# Designing a nanobody against a nitroreductase domain-containing protein

Target, a nitroreductase domain-containing protein from the Patescibacteria group: MELTDVIKKRKSVRSFQKIDVPNEILEEIIALARTSPSAGAIRGYKAIITKEKIVRIDAPVYLVICANPEAYVSRYGERGKNLYSIQDATIFGAYVQLLLVDGGLASVWIGAFREDKIKNTLNIEKHLKPIAIIALGHSL

Starting nanobody, numbered sequentially along its chain: QLQLVESGGGLVQAGGSLRLSCTASGSHSFMGWFRQGPGKEREFVAYISVIRGNTYYADSVKGRFTISRDNAKNTLYLQMNSLKSEDTAVYYCAATDLGEYLYLVWGKGTRVTVSS

All the structures and binding effects that follow are predicted by computation, and none has been measured.

1. What does M31S/Y56N/Y101W do to the starting binder? Its M31 rests on target H138, its Y56 lies against target E24 and hydrogen-bonds to E28, and its Y101 grazes target K11. Result: The combination is expected to hurt badly, so the starting design is still the current lead. No reliable binding pose emerges, and the three mutations' effects cannot be separated.

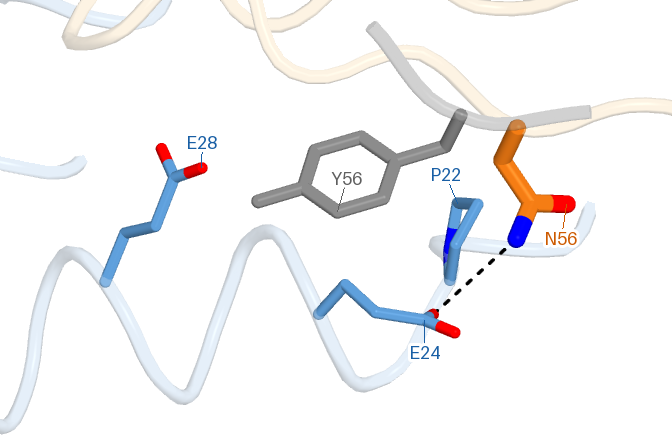
Y56N near target P22, E24 and E28, with the old side chain gray, the new one orange and target residues blue. Dashes in these pictures mark polar contacts in a single prediction; the text counts only contacts that most of the models share.

2. How about M31H/E100N/Y101N? Binder M31 touches target H138, while binder E100 and Y101 only skim target K11, with E100 also near target K9. Result: This is predicted to be beneficial and becomes the current lead. H31 contacts target G104 as well as H138, N100 has no steady partner, and N101 stays marginal. Binder L104 and W106 gain target Q17 and binder R52 gains target L32, though binder G99 loses its backbone hydrogen bond to target K9. The histidine ring may fit better, but its share is unknown.

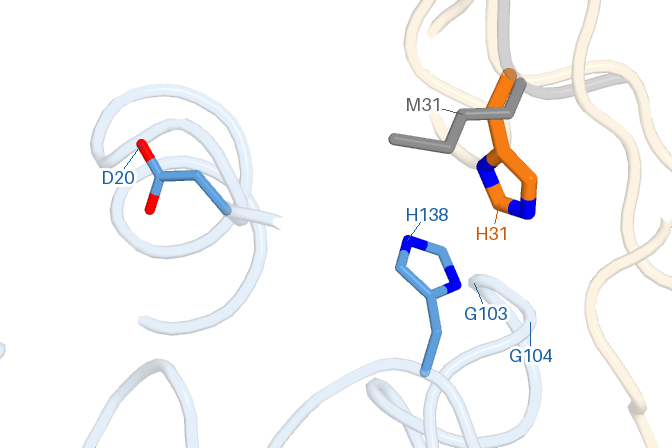
M31H beside target D20, G103, G104 and H138.

3. What follows from Y56D/L98Y/Y103N? Binder Y56 covers target E24, I25 and E28, the binder's L98 backbone hydrogen-bonds to target K9, and binder Y103 leans on target L140. Result: The prediction is strongly deleterious, with no dependable pose, and the set is dropped. An aspartate beside the target's glutamates may be repelled, although the other mutations could contribute.

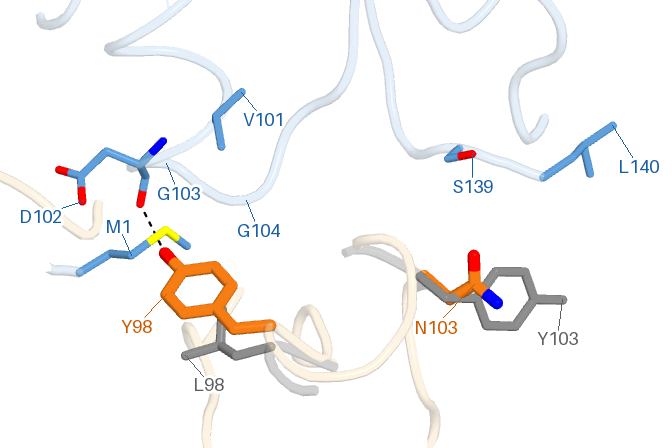
L98Y and Y103N with target M1, V101, D102, G103, G104, S139 and L140.

4. What does Y103T do alone, replacing the ring that leans on target L140? Result: It is predicted to be neutral, and the current lead keeps its tyrosine. T103 only brushes target S139 and L140, and binder R52 leaves target L32. The ring's contact apparently adds little here.

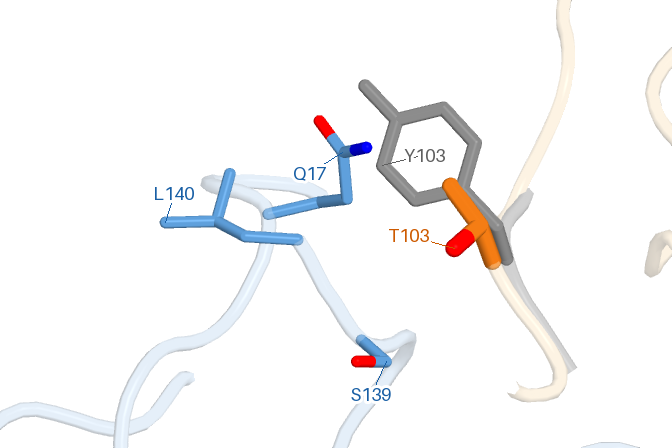
Y103T near target Q17, S139 and L140.

5. What happens with Y56K, where the tyrosine lies across target E24, I25 and E28 and hydrogen-bonds to E28? Result: Lysine is expected to hurt greatly and is not kept. The binder no longer docks convincingly. A positive charge might seem suited to this acidic helix, so the outcome suggests that the tyrosine's flat ring and hydroxyl matter more than charge pairing.

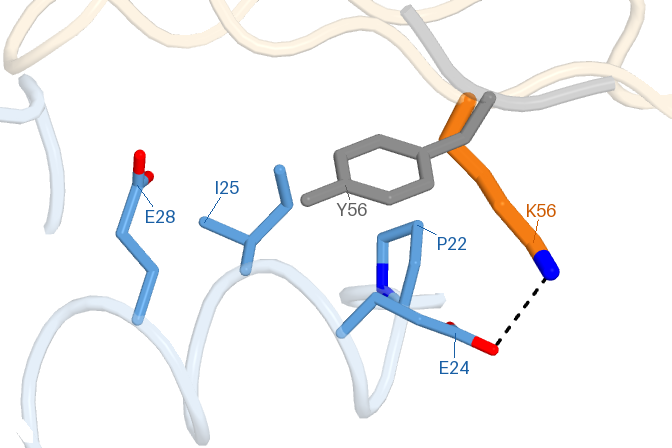
Y56K against target P22, E24, I25 and E28.

6. How does V50G/R52F/L98Y fare? Binder V50 touches target G103, binder R52 lies along target E28 and L32, and the binder's L98 backbone bonds to target K9. Result: The trio is predicted to be deleterious, and the current lead stands. F52 retains the arginine's partners, and Y98 keeps its backbone bond while reaching target M1 and hydrogen-bonding to the target's D102 backbone. However, G50 loses contact, and packing on target I25, K9 and Q17 is reduced elsewhere. Those losses may outweigh the gains.

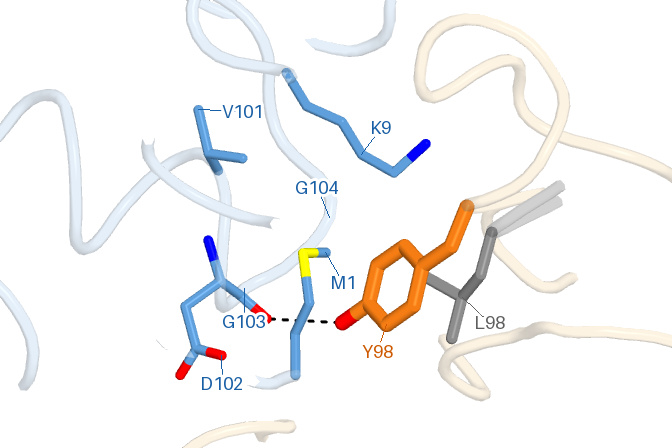
L98Y among target M1, K9, V101, D102, G103 and G104.

7. What about Y47W/Y56D? Binder Y47 sits on target P22 and I25, next to the helix surface that binder Y56 covers. Result: The pair is expected to hurt severely and is set aside. No trustworthy pose remains. Extra bulk at 47 and negative charge at 56 are both plausible causes.

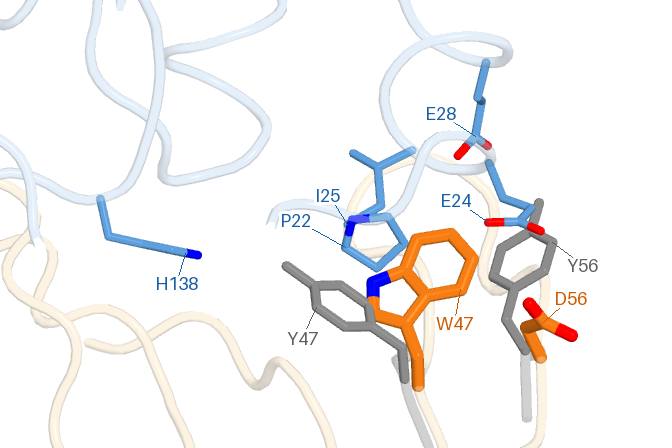
Y47W and Y56D with target P22, E24, I25, E28 and H138.

8. Where does Y47F/S49T/Y56R take the design? Both binder tyrosines touch target I25, and binder S49 and Y56 each hydrogen-bond to target E28. Result: These mutations are predicted to be highly deleterious and are discarded. The complex cannot be modelled with confidence. Given round 5, losing Y56 may be enough, which leaves the conservative Y47F and S49T unjudged.

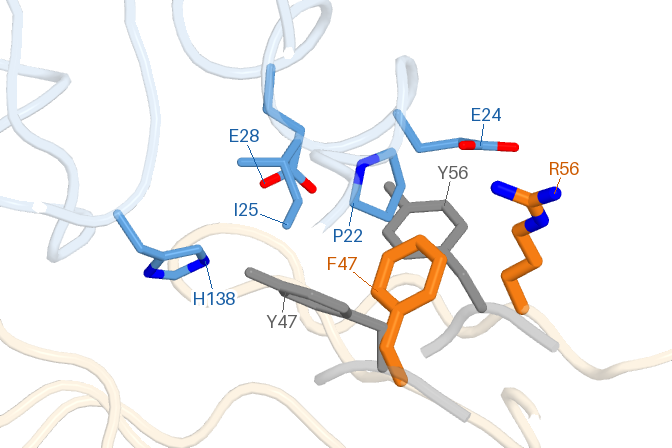
Y47F and Y56R with target P22, E24, I25, E28 and H138.

9. What comes of V50L/D97G, when binder V50 touches target G103 and binder D97 has no lasting target contact? Result: The pair is expected to help and joins the current lead. L50 stays on target G103, and G97 remains unengaged. Binder Y47 gains packing on target H138, binder I51 meets target D102, and binder G99 regains its bond to target K9. Binder N54 and T96 lose hydrogen bonds, and Y56 loses its packing on target E28. A longer hydrophobic side chain or a more flexible loop may reseat the binder, but neither is tested alone.

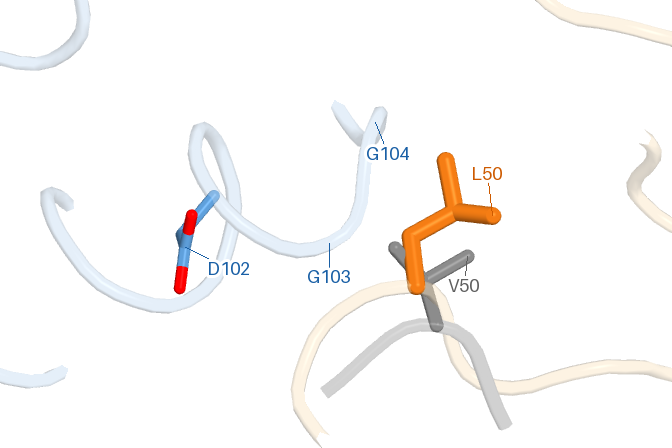
V50L beside target D102, G103 and G104.

10. What does Y47W do by itself? The binder's tyrosine now contacts target P22, I25 and H138, and hydrogen-bonds to that histidine. Result: Tryptophan is predicted to be strongly deleterious, so Y47 stays. No credible pose is found. The larger ring probably crowds this site, and it lacks the tyrosine's hydroxyl.

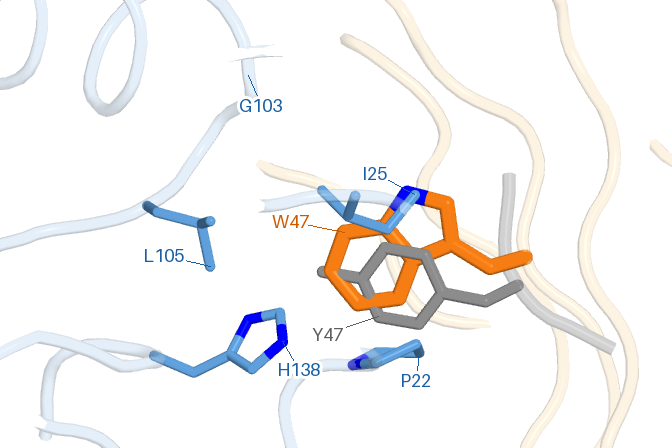
Y47W among target P22, I25, G103, L105 and H138.

11. How does Y103T behave in the current lead, where binder Y103 only grazes target Q17 and S139? Result: This time it is predicted to be beneficial and is carried forward. T103 nestles against target L140 and hydrogen-bonds to its backbone. Binder R52 and Y56 settle onto target E28, while binder Y47 loses packing on target H138. The contrast with round 4 suggests that V50L/D97G has positioned the loop so that a short polar side chain can reach the target's final residue.

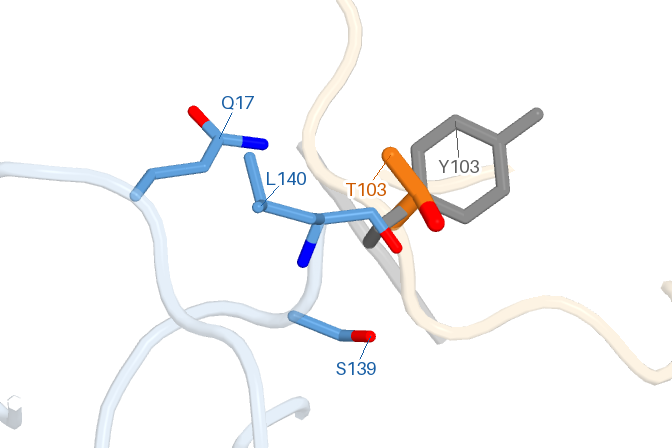
Y103T near target Q17, S139 and L140.

12. What is the effect of H31N, at a histidine lying against target G104 and H138? Result: It is expected to hurt substantially, and H31 is retained. N31 makes only glancing contact with target H138. Binder T103 loses its hold on target L140, although binder L102 gains target K9. Asparagine is probably too small to fill the ring's place, and the disturbance seems to spread.

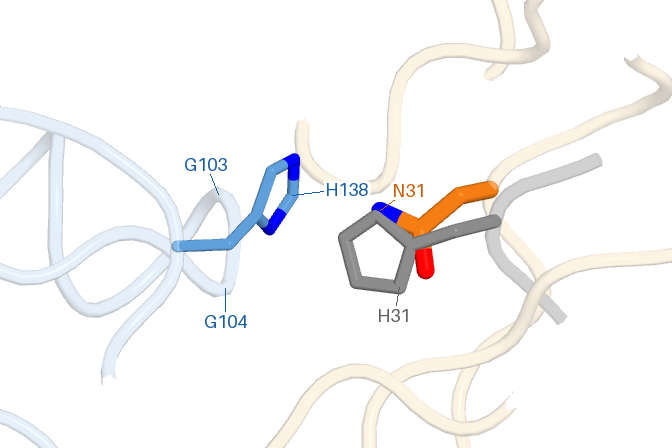
H31N beside target G103, G104 and H138.

13. And N54G/L98F/L104I? Binder N54 and L98 lightly touch target E28 and K9, respectively, while binder L104 rests on target H138 and bonds through its backbone to target Q17. Result: A large deleterious effect is predicted, leaving the current lead unchanged. G54 has no stable contact, F98 reaches target M1, and I104 keeps only target H138. Binder W106 also loses its bond to target Q17, and binder T103 leaves target L140. Isoleucine branches close to the backbone and may distort this loop, though the other mutations could share the blame.

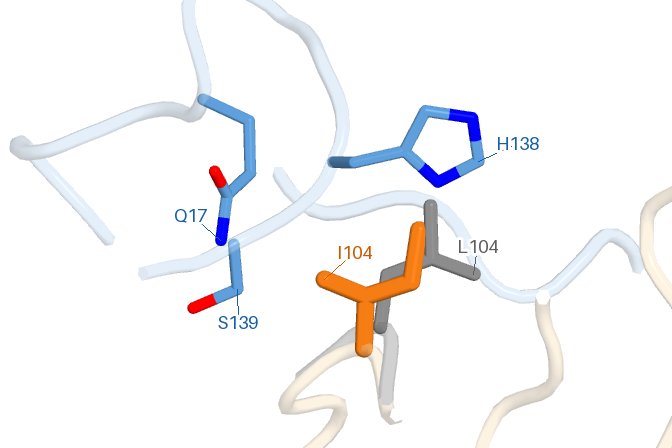
L104I with target Q17, H138 and S139.

14. What does G99E change, given that the glycine's backbone hydrogen-bonds to target K9? Result: The mutation is predicted to be neutral and is not adopted. E99 keeps the backbone bond but forms no salt bridge. Binder N101 and L102 gain contacts with target M1 and S139, respectively, while binder H31, Y56 and T103 each lose part of their hold. These shifts may cancel out.

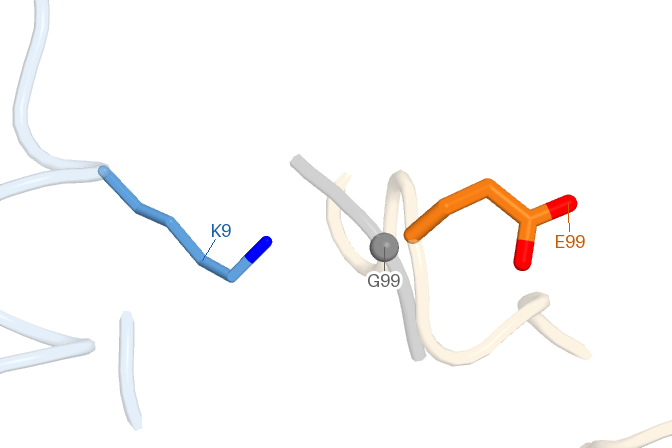
G99E next to target K9.

15. What should we expect of H31N/L50S, with binder H31 on target G104 and H138, and binder L50 on target G103? Result: Together they are expected to hurt considerably, and neither is kept. N31 merely skims target G103 and H138, and S50 hydrogen-bonds to the target's D102 backbone. Binder T96 and N101 gain contacts, but binder R42, Y47 and R52 lose some. Round 12 suggests that H31N could explain the decline, so the serine's effect is uncertain.

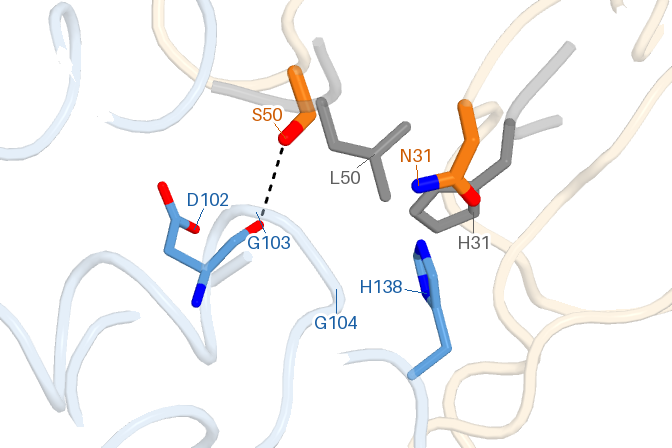
H31N and L50S with target D102, G103, G104 and H138.

16. How does Y47L/L102H/T103Q turn out? Binder Y47 touches target P22 and I25 and bonds to H138, binder L102 meets target V101, and binder T103 holds target L140. Result: The set is predicted to be severely deleterious, and the current lead stays. With no reliable pose, contacts cannot show which mutation is responsible.

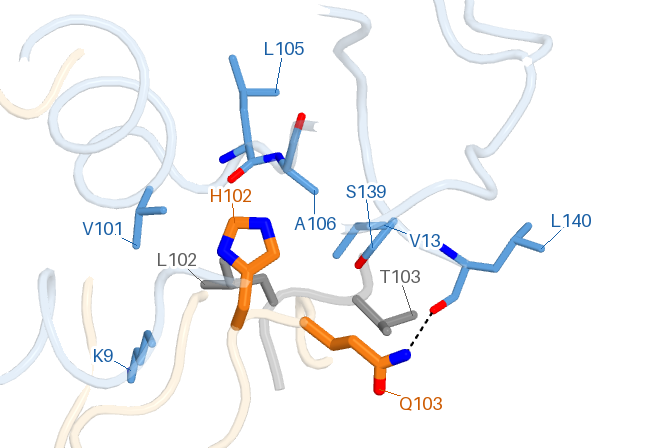
L102H and T103Q among target K9, V13, V101, L105, A106, S139 and L140.

The best design comes from round 11 and carries M31H/V50L/D97G/E100N/Y101N/Y103T. It is predicted to bind far better than the starting nanobody, with moderate confidence in the modelled interface.

Final sequence: QLQLVESGGGLVQAGGSLRLSCTASGSHSFHGWFRQGPGKEREFVAYISLIRGNTYYADSVKGRFTISRDNAKNTLYLQMNSLKSEDTAVYYCAATGLGNNLTLVWGKGTRVTVSS

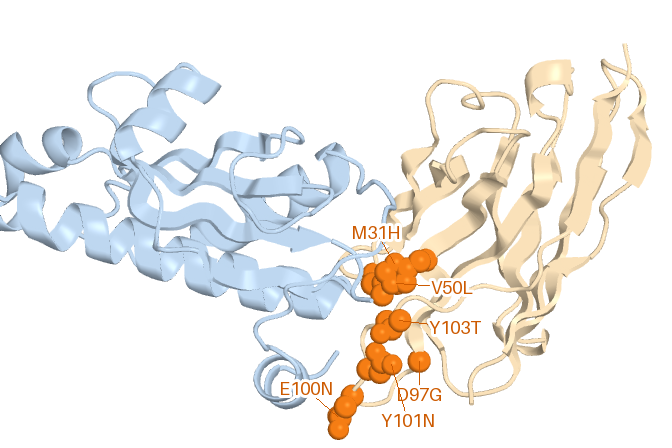
The whole final complex, with the target pale blue, the binder pale orange and side chains that differ from the start as orange spheres.

So what does this target want from a binder? The predictions favor tyrosines at binder positions 47 and 56, whose rings cover target P22, E24 and I25 while offering hydrogen bonds to target H138 and E28. Binder S49 and R52 also engage target E28. Against target G103, G104 and H138, the favored design places histidine at 31 and leucine at 50, though each arrives alongside other mutations.

In the binder's long loop, the predictions favor threonine at 103 for bonding to the target's L140 backbone, but only with L50 and G97 in place. Nearby, binder L102, L104 and W106 supply hydrophobic contact with target V101, H138 and I19, respectively, and L104 and W106 hydrogen-bond to target Q17.

The clearest mutations to avoid are Y47W, Y56K and H31N, each predicted to be strongly deleterious alone. Every design that replaces Y56 also loses a convincing pose. Simply opposing a target charge brings no predicted gain at binder position 56 or 99, so close fit and well-placed hydrogen bonds appear to count for more on this surface.